The target was a bacterial leucine-responsive transcriptional regulator of the Lrp/AsnC family.

Target sequence: MDTIDRQILRELQRNARITNEELAEKVHLSPSPCLRRVRKLEANGLIEGYSAKVNQEACGLAMNVFVSVRLEKPEEHIIRHFEEAVATLDEIIECYLIAGNRDYLLRVVAADLKDYERFIRERFSKVPGIDSIESSFAFGHVKQQAGLPL

Starting minibinder sequence: GDEEKRRELEEVLGEPGPINEFLRQLLEVLIEADREGKDNITVIIRYNGEEVKARTAREFVDAMKIYVPKGGPTVSILRRAN

A model of the two together, with the target as the first chain:
């Protein structure tokens, strides 16, 4: 990845709807070589895809809950079943395997505490192998959706 | 009773807002857990390096009466799978 590719990625992180002509101008290329570089970045996986940034509060999902999960036992089948179950729960928008005395860190979105408690009771409690969870509640963002520092 | 706990919490809460609504909902979670005899939920209350655990709605309200006037605590919920 060279300096021009890095600049293309920076511009696309700011506005992925930029036209190829505008992007080419910003990176000091003519449109054709600019487009070839973008296509190469897509093909080699440096650009993983494109999506819209959606306002959580406007959609009624203003609460972020950060959930530390401890499994009963770190056995392969318990881990596999937990990860498979998480993959099916749309309320969980991020899941990280972490080092330390907790096994996973989740980001769960909900409308409010009542909604979150319903999700826990009706859906997440059915995930096998969980020993305990600790939920921390976030009501706003100080910094949100920053691009990678390229 | 439970209405007294609600009234006591309202007395310490200030202006309306998402944090105060969250605290009202948390009281209802604890009231329901008390009624069901459940002991798998602990509210962890942190303020200026202090940590207090509330396992009942009464303990939660009593803690809020202490810590909300001081500038508001941080709360999290520890839940064991039972």

All structures and outcomes here came from computation, and no affinity was measured.

## Design 1

With binder Leu26 to Phe and Arg79 to Leu, predicted affinity fell sharply. Leu26, in helix 2, had rested against target Leu113. Arg79, in strand 3, had formed a salt bridge with target Glu117, touched Ile120 and paired backbones with Ile133. The variant could not be placed reliably, so crowding at 26 and loss of charge at 79 were only possible explanations.

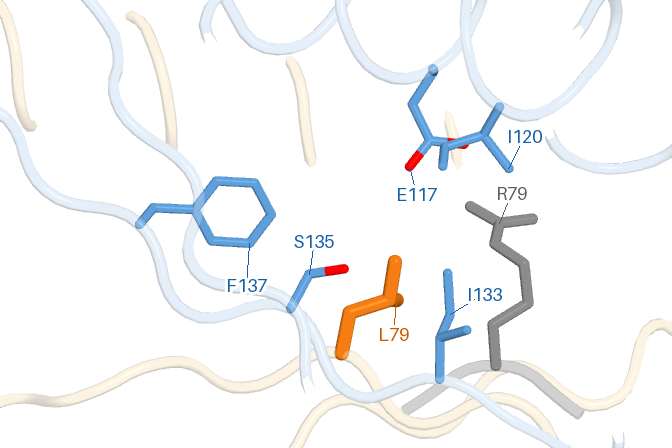
Arg79 to Leu, overlaid on the earlier pose near target Glu117, Ile120 and Ile133, with the old side chain gray, the new one orange and target residues blue. These views use one predicted model apiece and draw its polar contacts as dashes; the description keeps to bonds found in a majority of the models.

## Design 2

The variant with Arg46 to Phe and Ile77 to Arg was compared with the starting design, and its predicted binding was much worse. No dependable pose emerged. Arg46, in strand 1, had made a salt bridge with target Glu134, which Phe cannot do. Ile77, in strand 3, had paired backbones with target Ser135 and leaned on Phe137, a nonpolar setting that probably suited Arg poorly.

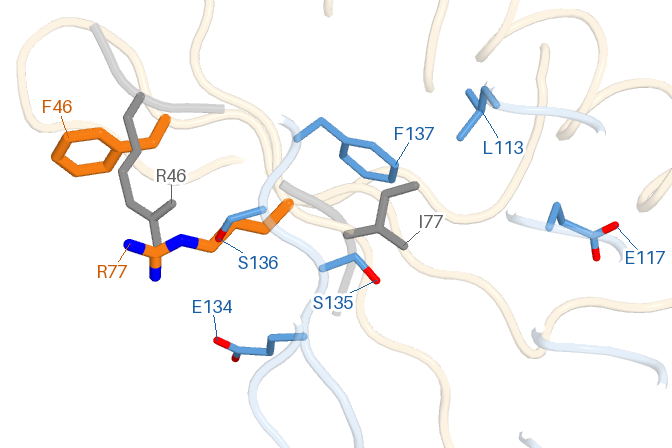
Ile77 to Arg and Arg46 to Phe, with target Glu134, Ser135 and Phe137.

## Design 3

Making Arg79 to Asn and Ala81 to Thr would probably weaken binding, according to the prediction. Asn79 kept the backbone bond to target Ile133 but lost Glu117 and Ile120. Thr81, in the terminal loop, hydrogen-bonded to the backbone of target Ile130 and Asp131, but no longer packed against Asp131 as Ala had. Elsewhere, binder Ile19 met target Phe139, while binder Gln25 lost its hydrogen bond to target Asp112. The new contacts apparently did not cover the losses.

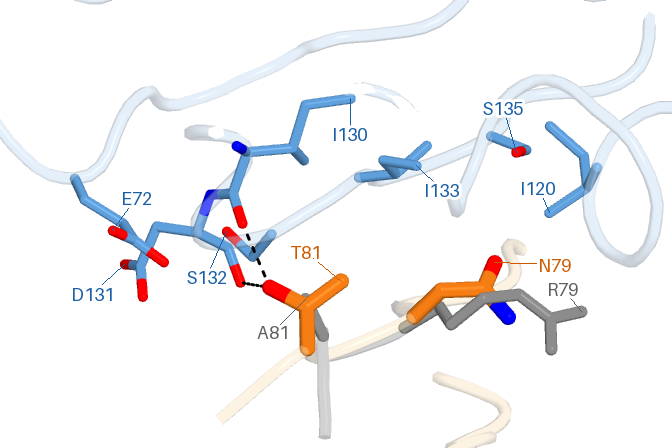
Arg79 to Asn and Ala81 to Thr, with target Ile120, Ile130, Asp131 and Ile133.

## Design 4

There was reason to expect that Leu26 to Phe with Val75 to Ile made binding far weaker. Val75, in strand 3, had only grazed target Phe137, and the variant found no trustworthy placement. This repeat with Phe26 suggested that a ring fitted badly beside target Leu113, although it was never tried alone.

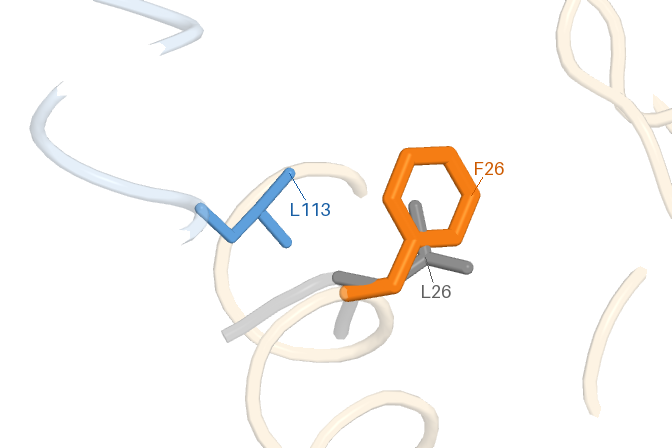
Leu26 to Phe, with target Leu113.

## Design 5

Versus the starting design, Arg79 to Thr with Ala81 to Phe was predicted to bind better. Thr79 gave up the salt bridge but kept the backbone bond to target Ile133 and packed against that residue. Where Ala81 had reached only target Asp131, Phe81 spread across Ser125, Ile130, Asp131, Ser132 and Ile133, with its backbone bond intact. The ring plausibly covered nonpolar surface that Ala had left open. This became the best design so far.

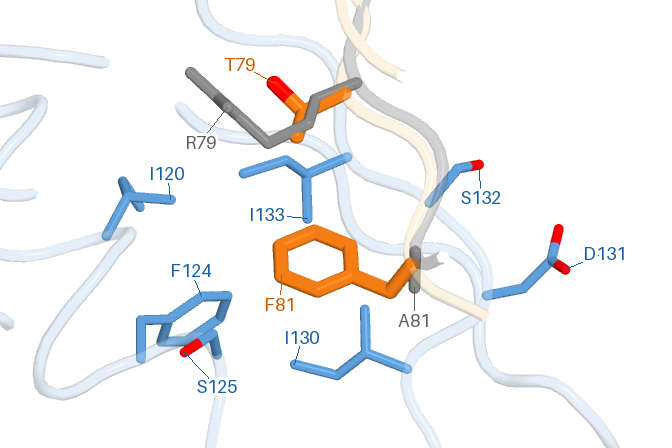
Ala81 to Phe and Arg79 to Thr, with target Ser125, Ile130, Asp131 and Ile133.

## Design 6

For Leu78 to Met with Phe81 to Tyr, predicted affinity declined. Position 78, in strand 3, brushed target Ile133 and Glu134 either way. Tyr81 kept most of the ring's contacts, but both new residues lost touch with target Ser132. A hydroxyl may have been unwelcome in this partly nonpolar patch, though Met78 could also have been responsible.

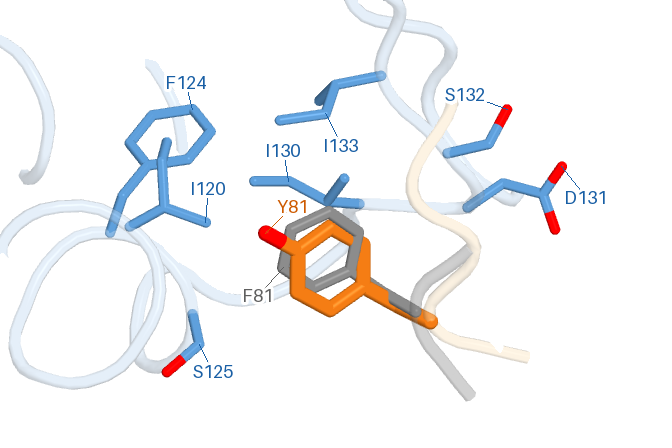
Phe81 to Tyr, with target Ser125, Ile130, Ser132 and Ile133.

## Design 7

Ser76 to Leu with Thr79 to Leu was set against the best design so far, and its modelled binding was far poorer. Ser76, in strand 3, had hydrogen-bonded to target Glu134, which a Leu side chain cannot do, and Thr79 had nestled against target Ile133. As in the earlier design containing Leu79, the pose was uncertain, leaving both replacements suspect.

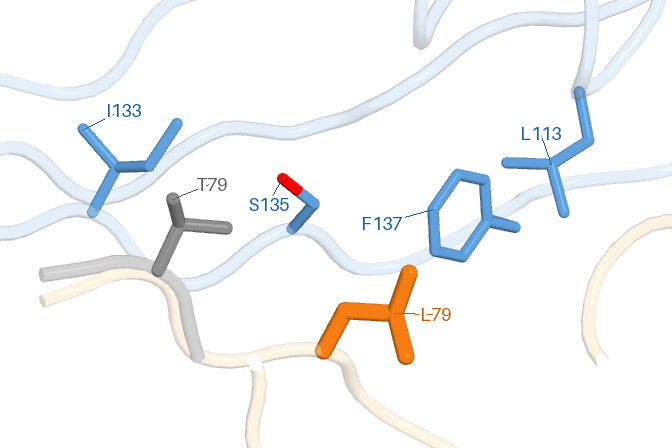
Thr79 to Leu, overlaid on the earlier pose near target Ile133, Ser135 and Phe137.

## Design 8

With Ile44 to Thr and Ile77 to Leu, binding would be expected to suffer. Thr44, in strand 1, lost a faint contact with target Glu134, and binder Ser76 stopped packing against that glutamate. Leu77 retained the contacts with target Ser135 and Phe137. Ile generally favors strands more than Leu, so the binder's sheet may have been less well supported.

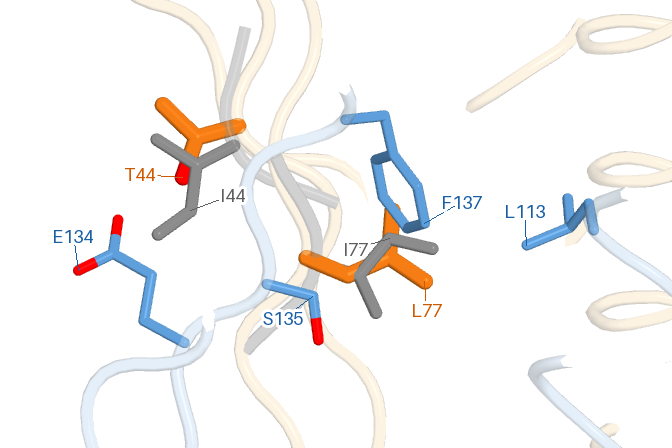
Ile77 to Leu and Ile44 to Thr, with target Glu134, Ser135 and Phe137.

## Design 9

Glu32 to Gln with Pro73 to Phe was expected to strengthen binding. Neither position, in helix 2 and a loop respectively, held a lasting contact with the target before or after, so the contacts did not explain the gain. Both replacements were carried forward.

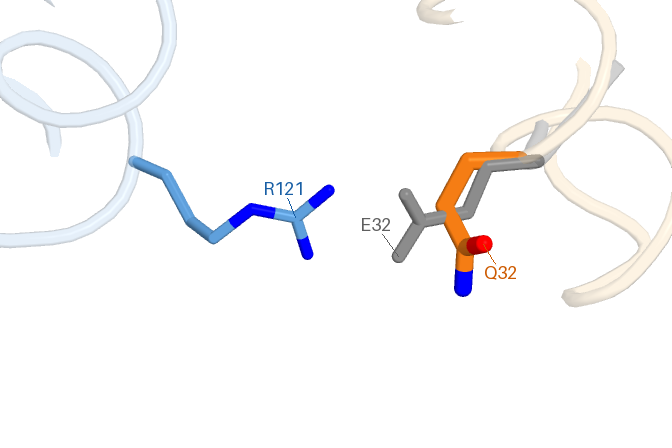
Glu32 to Gln, with target Arg121.

## Design 10

Versus the best design so far, Glu11 to Lys with Thr79 to Arg was predicted to bind about equally well. Position 11, in helix 1, stayed off the interface. Arg79 recovered the salt bridge to target Glu117 and contact with Ile120, but gave up packing against Ile133. The trade looked even, suggesting that the gain in design 5 came mainly from Phe81. Glu11 and Thr79 stayed.

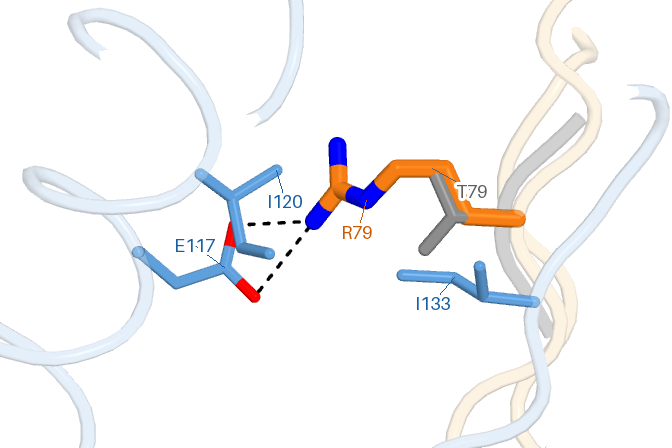
Thr79 to Arg, with target Glu117, Ile120 and Ile133.

## Design 11

With Leu26 to Ile and Phe81 to Met, computed affinity dropped. Ile26 still met target Leu113, and Met81 reached the same target residues as Phe81, which by now included Phe124. Binder Gln25, however, lost hold of target Asp112. Branching nearer the backbone may have disturbed helix 2, or flexible Met may have fitted less snugly than a ring.

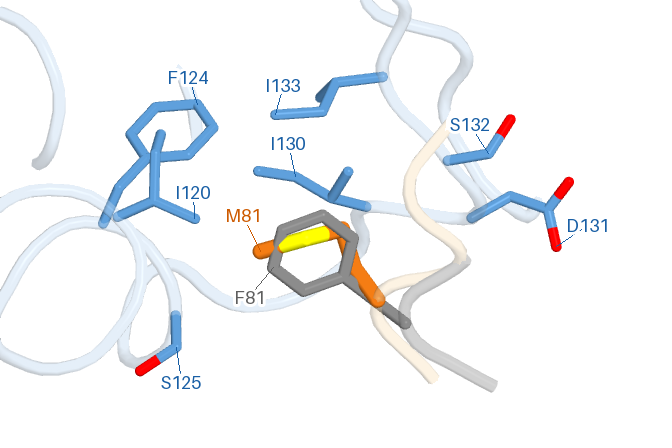
Phe81 to Met, with target Phe124, Ser125, Ile130 and Ile133.

## Design 12

The variant with Phe22 to Gln and Leu78 to Met was judged, by prediction, to bind much worse than the best design so far. Phe22, in helix 2, had sat among target Leu113, Phe137 and Phe139. Gln22 touched target Met63 and Phe139 and hydrogen-bonded to the Leu113 backbone, but lost Phe137. Met78 pressed against target Glu134, while binder Phe81 lost packing with target Asp131 and Ser132. Putting an amide into a hydrophobic cluster seemed the likeliest cost.

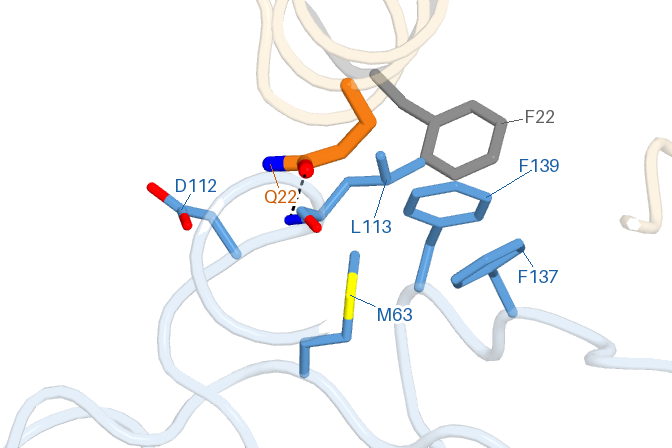
Phe22 to Gln, with target Met63, Leu113, Phe137 and Phe139.

## Design 13

Making Ile19 to Met and Glu36 to Lys, both in helix 2, would probably leave predicted binding about the same. Met19 lay against target Phe139 as Ile had, suggesting that either nonpolar side chain served. Position 36 had no persistent target contact with either charge. Neither replacement was kept.

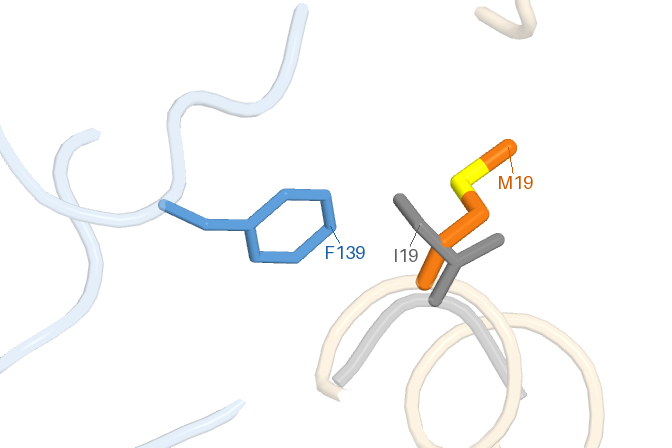
Ile19 to Met, with target Phe139.

## Design 14

There was reason to expect that Ala33 to Tyr with Lys38 to Arg made binding stronger. Neither original residue had steadily engaged the target. Tyr33 reached from helix 2 to lie against target Glu117 and hydrogen-bond to it. Arg38, in a loop, rested against target Arg121 despite their like charges, which arginines can tolerate by stacking. These additions apparently outweighed binder Gln25 losing hydrogen bonds to target Asp112 and the Lys114 backbone. Both replacements were kept, and their shares of the gain were not separated.

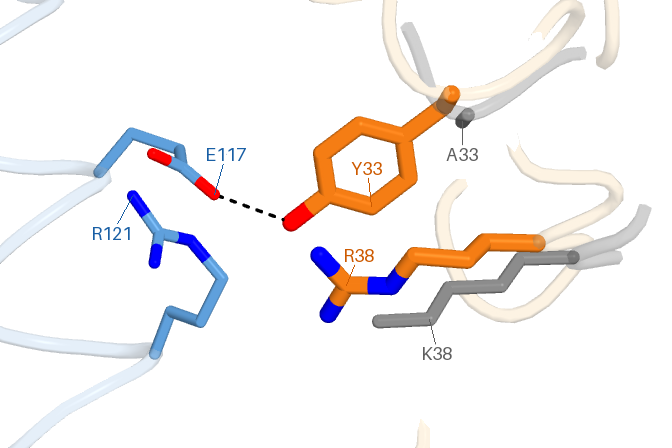
Lys38 to Arg and Ala33 to Tyr, with target Glu117 and Arg121.

## Design 15

Versus the best design so far, Ile44 to Pro with Leu78 to Ala was predicted to bind worse. Both positions still skimmed target Glu134, and 78 lost only a light touch on target Ser132. Those contacts explained little, but Pro lacks a backbone NH and Ala is a modest strand former, so the binder's sheet may have weakened.

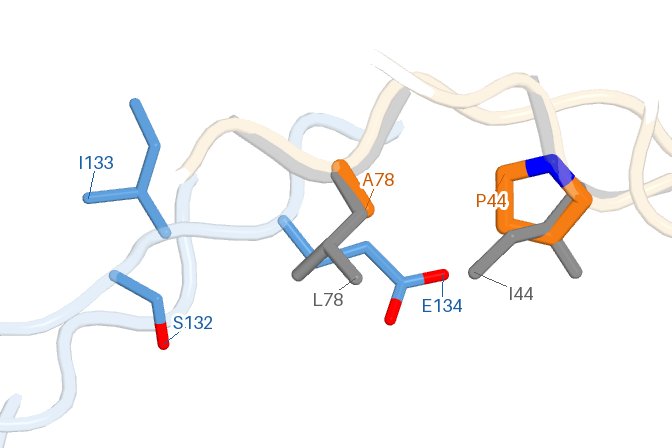
Leu78 to Ala and Ile44 to Pro, with target Ser132, Ile133 and Glu134.

## Design 16

For Phe22 to Tyr with Leu26 to Ile, predicted affinity was lower. Tyr22 kept target Phe139, touched Met63 and hydrogen-bonded to the Ala138 backbone, but left Leu113 and Phe137. Ile26 stayed on target Leu113. As with Gln22, a polar group seemed to draw the side chain out of the cluster, though Ile26 may have contributed.

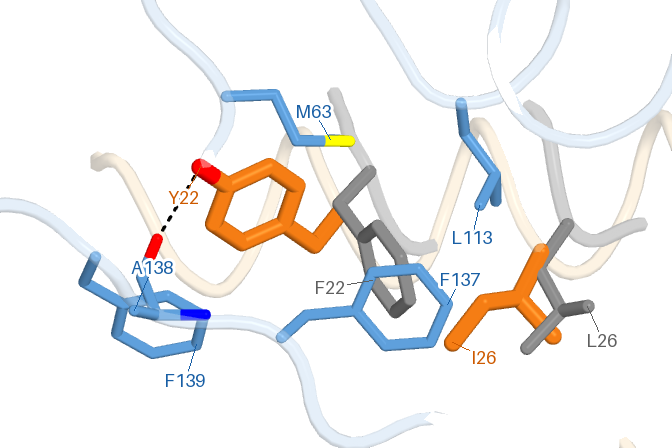
Phe22 to Tyr and Leu26 to Ile, with target Met63, Leu113, Phe137, Ala138 and Phe139.

## What the predictions favored

Design 14 was the best overall, with a confidently modelled interface and far better predicted binding than the start. It carried Glu32 to Gln, Ala33 to Tyr, Lys38 to Arg, Pro73 to Phe, Arg79 to Thr and Ala81 to Phe.

Final sequence: GDEEKRRELEEVLGEPGPINEFLRQLLEVLIQYDREGRDNITVIIRYNGEEVKARTAREFVDAMKIYVPKGGFTVSILTRFN

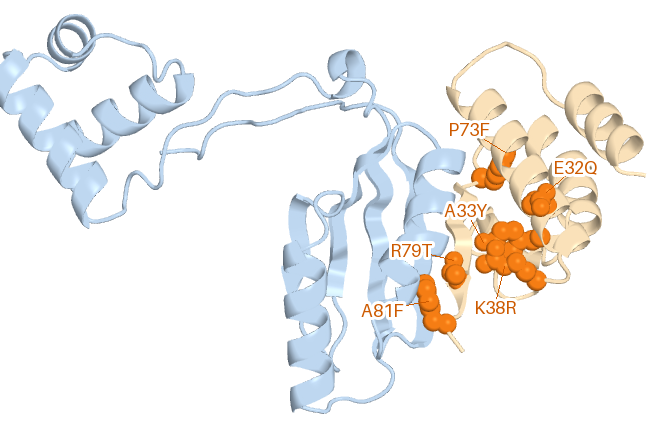
The final complex, with the target pale blue, the binder pale orange and side chains that differ from the start as orange spheres.

The predictions favored a binder whose Ile77, Thr79 and Phe81 paired backbones with target Ser135, Ile133 and Asp131. Position 81 did best with Phe, covering the patch around target Phe124, Ile130 and Ile133, while 79 accepted Thr or Arg. Binder Phe22, Leu26 and Ile77 supplied hydrophobic side chains for the cluster of target Leu113, Phe137 and Phe139, with Ile or Met at binder position 19 alongside.

The target's acidic residues were best left with polar partners: binder Arg46 and Ser76 for Glu134, and binder Tyr33 for Glu117, an addition that came together with binder Arg38 beside target Arg121.

Since replacements came in pairs, the warnings were tentative. The predictions disfavored polar groups at binder position 22, Phe or Ile at 26, Arg or Leu at 77, Leu at 79, Tyr or Met at 81, and nonpolar residues at 46 and 76. They also favored leaving Ile44 and Leu78 in place, even though both made little contact with the target.